# Minibinder replacements against a TerB family protein

The target is a TerB family tellurite resistance protein from Ignavibacteriota, possibly a single domain of it.

Target sequence: MELTYKDKSEFLRGFLTLIRKDGAICNYERKMALIIGRHFGFAEDFCIEALDTLLENEYISEAPPVFSNREVARYFISETYNILEQIHELSLAELKWLDSVSQANHIDRRNFPFLLQLSENY

Starting binder: MIEKIIPAFKKKYEAYKEENGGKLDKFDKFDFSLKAFRFVMAKKKELDLSDETVDEVFERMEEIFDELN

Folding the sequences together gives this model.
Amino acid sequence: MELTYKDKSEFLRGFLTLIRKDGAICNYERKMALIIGRHFGFAEDFCIEALDTLLENEYISEAPPVFSNREVARYFISETYNILEQIHELSLAELKWLDSVSQANHIDRRNFPFLLQLSENY
Amino acid sequence: MIEKIIPAFKKKYEAYKEENGGKLDKFDKFDFSLKAFRFVMAKKKELDLSDETVDEVFERMEEIFDELN
């Protein structure tokens, strides 16, 4: 899989948006953000400052990320869910936001079993 | 505790490398880092590891991953 520079930027921005939704950022979410930034070529001090200011940072858009193709978007949705699920139970707000990423990238939510609970509760 | 986790990590790395044709490109290295993170978090829950122990595991794994790549 090849990611464009924009894909890498959107991946990091999307992950940061996701982890701040519950109003707190734990050390493991912080570690994962730094891993993403390192692999995608972002300066460590930039990522640290972004994390340190994340909850108050009005300059980080909360719009769902849009990727160059659906394979990258599917990977983002699945992998960020799998990572966060290991850290804590995802909130309804986090799941709805991941669903919005699916919609923004033209992916049917049925590709993601964990998003089906948004419709299966009724 | 680390003595059990590190060999399991190396085994996981070699299995992942074999699945990817014996050589990892930049994306494969990123993808493995995500899977390794999930592995450590799963071990934290399984073995009731302290945050300090988990930090040591991550540091050791980063050193090993850098040496292997």

All structures and binding effects here are computed predictions, not laboratory measurements.

## 1. Phe30→Leu/Leu34→Met

On binder helix 2, Phe30 rests against the target's Phe11, Ile36, His39, Phe40 and Tyr75, while Leu34 meets target Met32, Tyr75, Glu79 and Ile83. Grafting Phe30→Leu/Leu34→Met onto the starting design is predicted to loosen its grip. Met34 keeps the same partners, but Leu30 misses Phe11 and Tyr75. The lost aromatic packing is a plausible cause, though either replacement could contribute.

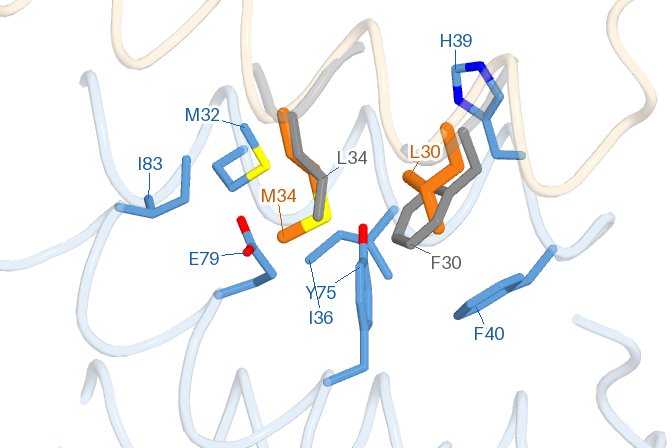
Phe30→Leu/Leu34→Met near target Met32, His39, Phe40 and Tyr75, with old side chains gray, new ones orange and target residues blue. Only one of the repeated predictions is pictured each time, with dashes for its possible hydrogen bonds; a bond that most other predictions lack is treated as absent in the text.

## 2. Phe30→Met

The binder's Phe30, in its largely aromatic surroundings, now changes alone. With Phe30→Met, the modelled binder appears to bind less tightly. Met30 retains target His39, Phe40 and Tyr75 but loses Phe11 and Ile36. Like leucine, methionine probably fills this site less fully than a broad ring.

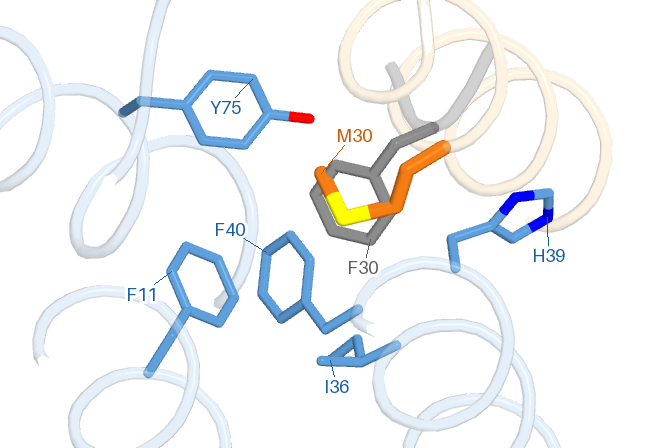
Phe30→Met with target Phe11, Ile36, His39, Phe40 and Tyr75.

## 3. Val54→Thr

Val54, on binder helix 3, leans on target Tyr28. For the Val54→Thr variant, predicted binding probably improves, making it the running best. Thr54 touches the same tyrosine, so the contacts do not explain the gain. A similarly shaped but more polar side chain may suit this spot.

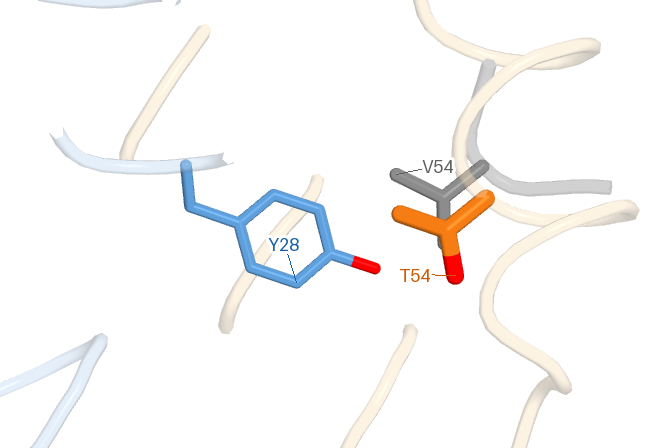
Val54→Thr beside target Tyr28.

## 4. Lys35→Asp/Phe58→Trp

Lys35 on binder helix 2 grazes target Glu79, and Phe58 on helix 3 lies against target Tyr28 and Lys31. The short version for Lys35→Asp/Phe58→Trp: far worse predicted binding. Asp35 makes no lasting contact, and Trp58 trades both partners for target Ile35. The larger ring may not fit, and the acid may be repelled by Glu79, but these effects cannot be separated.

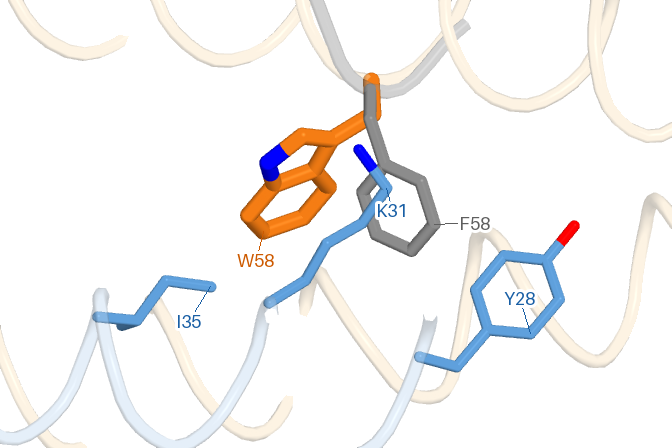
Phe58→Trp with target Tyr28, Lys31 and Ile35.

## 5. Phe37→Val/Ala42→Tyr

On binder helix 2, Phe37 nestles among target Tyr28, Met32, Ile83 and Ile87, while Ala42 skims target Gln86. Model output for Phe37→Val/Ala42→Tyr: impaired binding. Val37 only brushes target Ile35 and Ile83, Tyr42 adds no firm contact, and binder Arg38 loses its salt bridge to target Glu79. An underfilled hydrophobic patch is the likely cost, although Val37 is never tried alone.

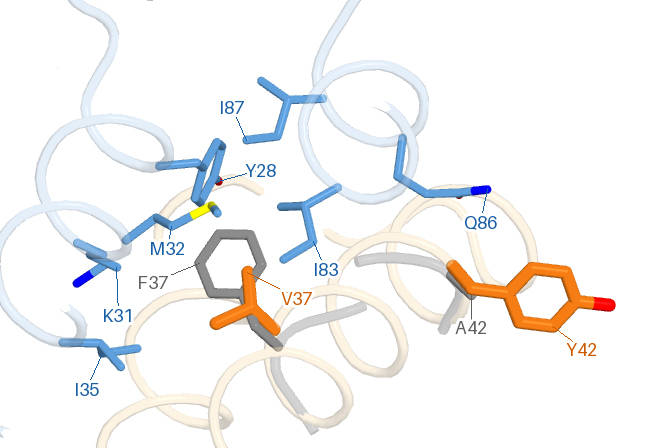
Phe37→Val/Ala42→Tyr with target Tyr28, Met32, Ile83, Gln86 and Ile87.

## 6. Ser33→Ala/Leu34→Ser

On binder helix 2, Ser33 hydrogen-bonds to target His39, and Leu34 covers target Met32, Tyr75, Glu79 and Ile83. Grafting Ser33→Ala/Leu34→Ser onto the running best leaves its predicted grip about the same, and the pair is not kept. Ala33 loses the hydrogen bond, but Ser34 forms one with Glu79. Binder Lys35 and Asp66 gain salt bridges to target Glu79 and Arg38 respectively, perhaps offsetting the lost packing.

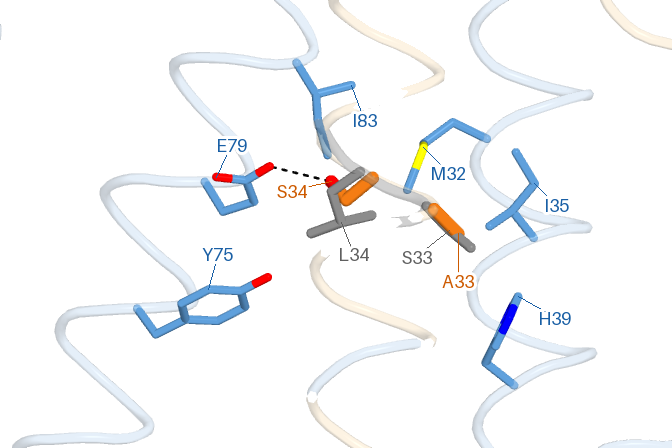
Ser33→Ala/Leu34→Ser with target Met32, His39, Tyr75, Glu79 and Ile83.

## 7. Asp51→Tyr/Glu62→Trp

On binder helix 3, Asp51 hydrogen-bonds to target Tyr28, and Glu62 forms a salt bridge with target Arg38. With Asp51→Tyr/Glu62→Trp, the modelled binder appears to bind less tightly. Tyr51 lies against target Asn27, Tyr28 and Lys31, and Trp62 against target Ile35. The added surface apparently does not repay the lost polar interactions.

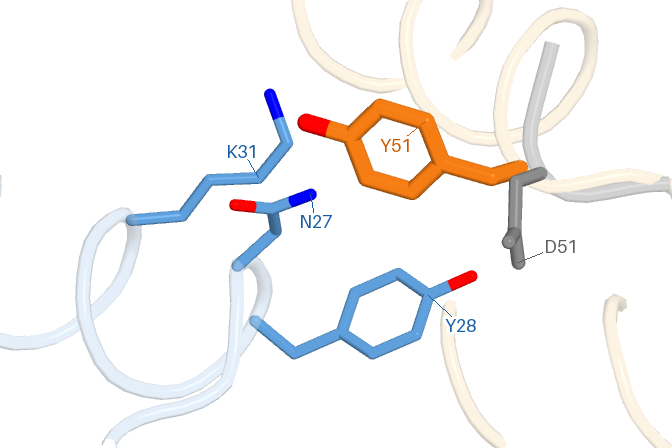
Asp51→Tyr with target Asn27, Tyr28 and Lys31.

## 8. Lys44→Glu

Lys44, on binder helix 2, lies against target Tyr28. For the Lys44→Glu variant, predicted binding probably deteriorates sharply. Glu44 keeps that contact and even adds a hydrogen bond. Elsewhere, however, binder Phe37 leaves target Ile87, and binder Arg38 loses its salt bridge to target Glu79. The charge reversal may shift how the whole helix sits.

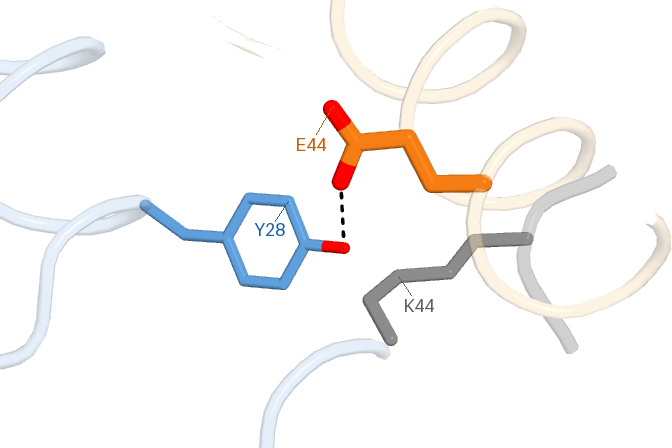
Lys44→Glu beside target Tyr28.

## 9. Leu34→Ser

This round isolates the replacement of binder Leu34, which touches target Met32, Tyr75, Glu79 and Ile83. The short version for Leu34→Ser: likely no change in predicted binding, so leucine stays. Ser34 hydrogen-bonds to Glu79, binder Lys35 pairs with the same acid, and binder Phe30 picks up Met32. These gains seem to balance the loss in this design.

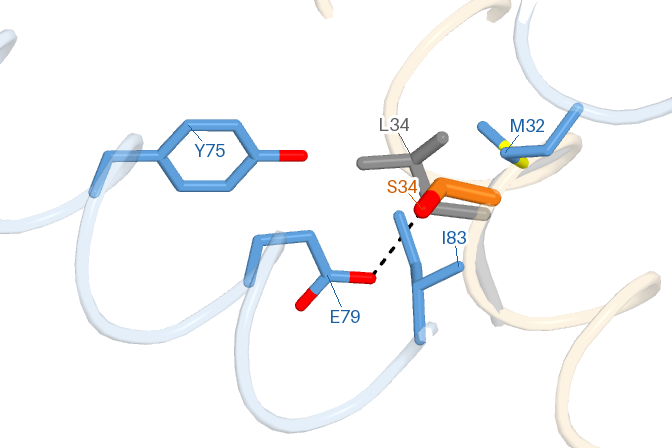
Leu34→Ser with target Met32, Tyr75, Glu79 and Ile83.

## 10. Ser33→Ala

Binder Ser33, the hydrogen-bond partner of target His39, is next replaced alone. Model output for Ser33→Ala: essentially unaltered binding, and serine stays. Ala33 makes only glancing contact with target Ile35 and His39, suggesting that the hydrogen bond contributes little.

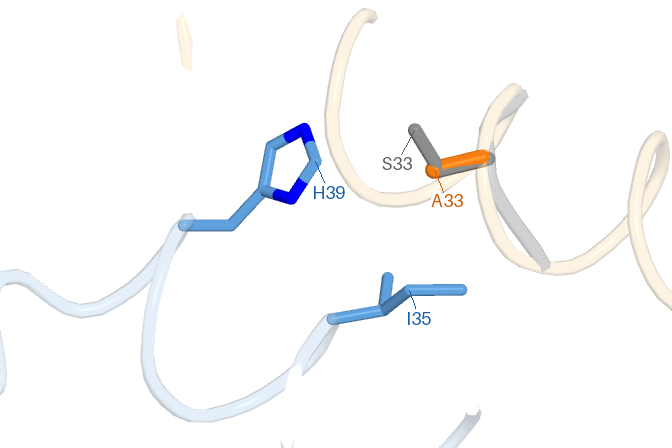
Ser33→Ala with target Ile35 and His39.

## 11. Phe27→Met/Glu62→Met

Phe27 on binder helix 2 contacts target Tyr75 and the loop residues Met1 and Leu3, while binder Glu62 pairs with target Arg38. Grafting Phe27→Met/Glu62→Met onto the running best loosens its predicted grip. Met27 no longer reaches Met1, and the uncharged Met62 only grazes Arg38. Either the reduced packing or the missing salt bridge could be responsible.

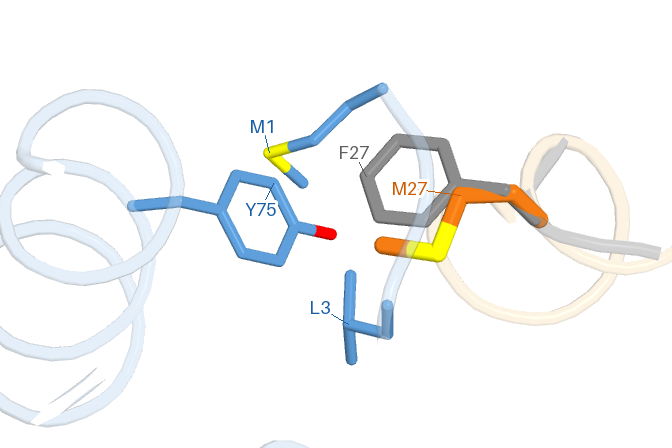
Phe27→Met with target Met1, Leu3 and Tyr75.

## 12. Lys12→Leu/Ala36→Thr

Neither Lys12 on binder helix 1 nor Ala36 on helix 2 has a lasting target contact. With Lys12→Leu/Ala36→Thr, the modelled binder appears to bind more tightly, and both replacements join Thr54 in the running best. The new residues also stay clear of the target. Binder Phe37 gains target Lys31, while binder Ser33 loses its hydrogen bond to target His39. The effect is presumably indirect, perhaps through the binder's own helix packing, and neither replacement can be credited alone.

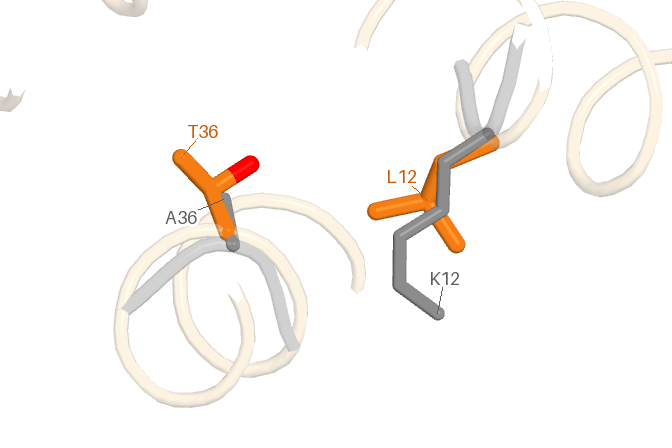
Lys12→Leu/Ala36→Thr, with no target residue near enough to draw.

## 13. Leu34→Ser

In the updated binder, Leu34 touches target Met32, Tyr75 and Glu79. For the Leu34→Ser variant, predicted binding probably deteriorates. Ser34 again hydrogen-bonds to Glu79, but this time binder Lys35 gains no salt bridge, and binder Lys45 loses its hydrogen bond to the backbone of target Gln86. Tolerance for serine seems to depend on compensation by the rest of the binder.

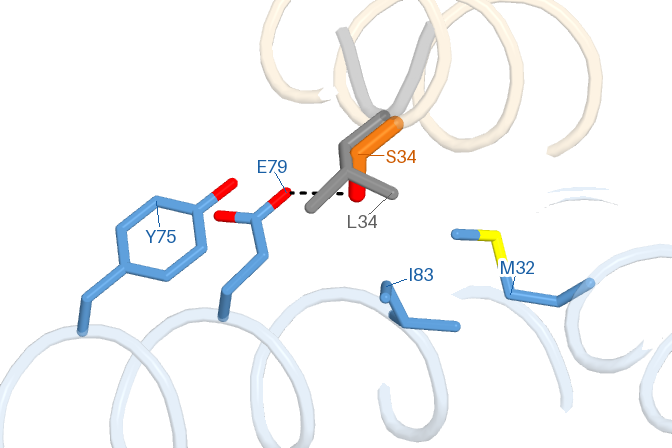
Leu34→Ser with target Met32, Tyr75, Glu79 and Ile83.

## 14. Lys23→Thr

Lys23 sits in a binder loop, without a stable target contact. The short version for Lys23→Thr: likely no change in predicted binding, and it is not adopted. Thr23 does not engage the target either, which probably explains the indifference.

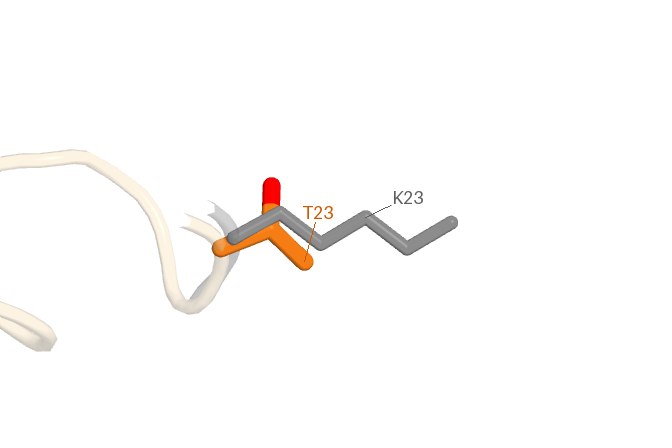
Lys23→Thr, with no target residue near enough to draw.

## 15. Leu34→Ser/Ile64→Thr

Binder Leu34 meets target Met32, Tyr75 and Glu79, whereas Ile64 on helix 3 has no steady partner on the target. Model output for Leu34→Ser/Ile64→Thr: impaired binding. Ser34 bonds to Glu79, Thr64 stays out of contact, and binder Lys45 again lets go of the target's Gln86 backbone. Given round 13, the serine may be enough to account for the decline.

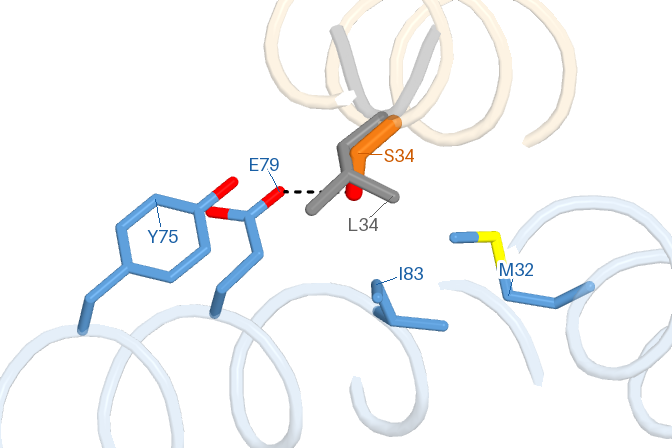
Leu34→Ser with target Met32, Tyr75, Glu79 and Ile83.

## 16. Asp55→Asn

Asp55, on binder helix 3, forms a salt bridge with target Lys31. Grafting Asp55→Asn onto the running best leaves its predicted grip about the same, so aspartate remains. The neutral Asn55 only brushes target Tyr28 and Lys31. This salt bridge seems dispensable, perhaps because water competes for the charges.

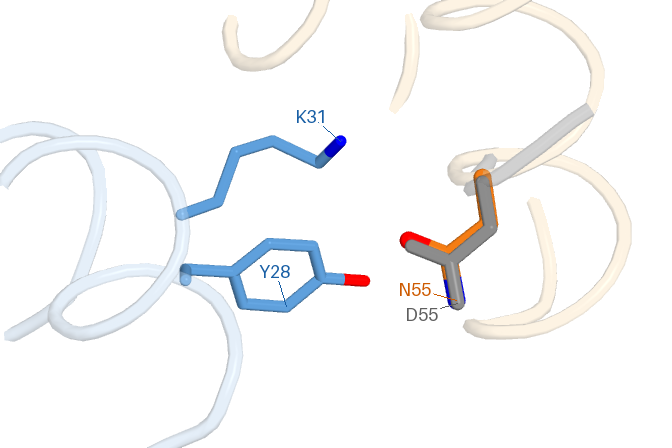
Asp55→Asn with target Tyr28 and Lys31.

## 17. Lys29→Leu/Val57→Ile

Lys29 on binder helix 2 skims target His39, and Val57 on helix 3 has no lasting target contact. With Lys29→Leu/Val57→Ile, the modelled binder appears to bind less tightly, so neither is kept. Leu29 still only skims His39, and Ile57 remains out of contact. The contacts offer no explanation for the loss.

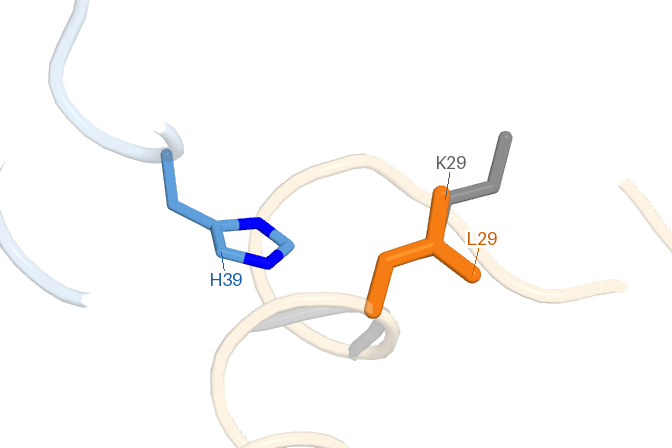
Lys29→Leu beside target His39.

## What the predictions favor

The best design overall carries Lys12→Leu/Ala36→Thr/Val54→Thr. It is predicted to bind better than the start, with a confidently modelled interface.

Final binder: MIEKIIPAFKKLYEAYKEENGGKLDKFDKFDFSLKTFRFVMAKKKELDLSDETTDEVFERMEEIFDELN

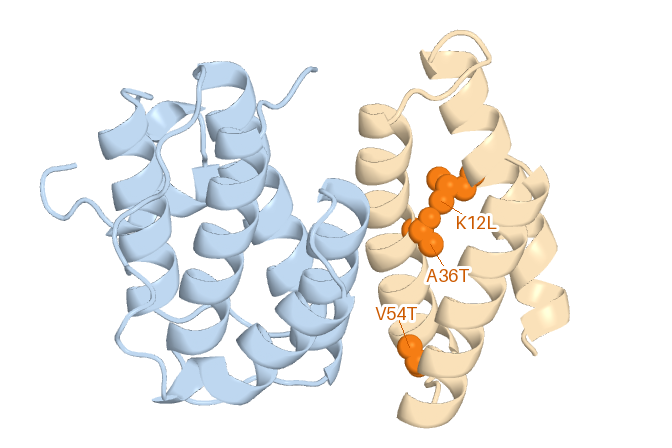
The final complex, with the target pale blue, the binder pale orange and side chains that differ from the start as orange spheres.

The predictions favor aromatic side chains along binder helix 2. The clearest case is Phe30, against target Phe11, Ile36, His39, Phe40 and Tyr75. Phe27, by target Met1, Leu3 and Tyr75, and Phe37, by target Tyr28, Met32, Ile83 and Ile87, also look worth keeping, though both are changed only in pairs. Leucine is the safer choice at binder position 34.

Around target Tyr28, the models favor binder Lys44, Thr54 and, less certainly, Asp51 and Phe58. An acid at binder position 62 suits target Arg38, again on paired evidence. Binder Ser33 and Asp55 tolerate alanine and asparagine respectively, and Leu12 with Thr36 appears to help from outside the interface.

The changes to avoid, by these predictions, are shrinking the phenylalanines, trading the acids at binder positions 51 and 62 for bulky rings, and above all introducing Glu44 or the Asp35/Trp58 pair.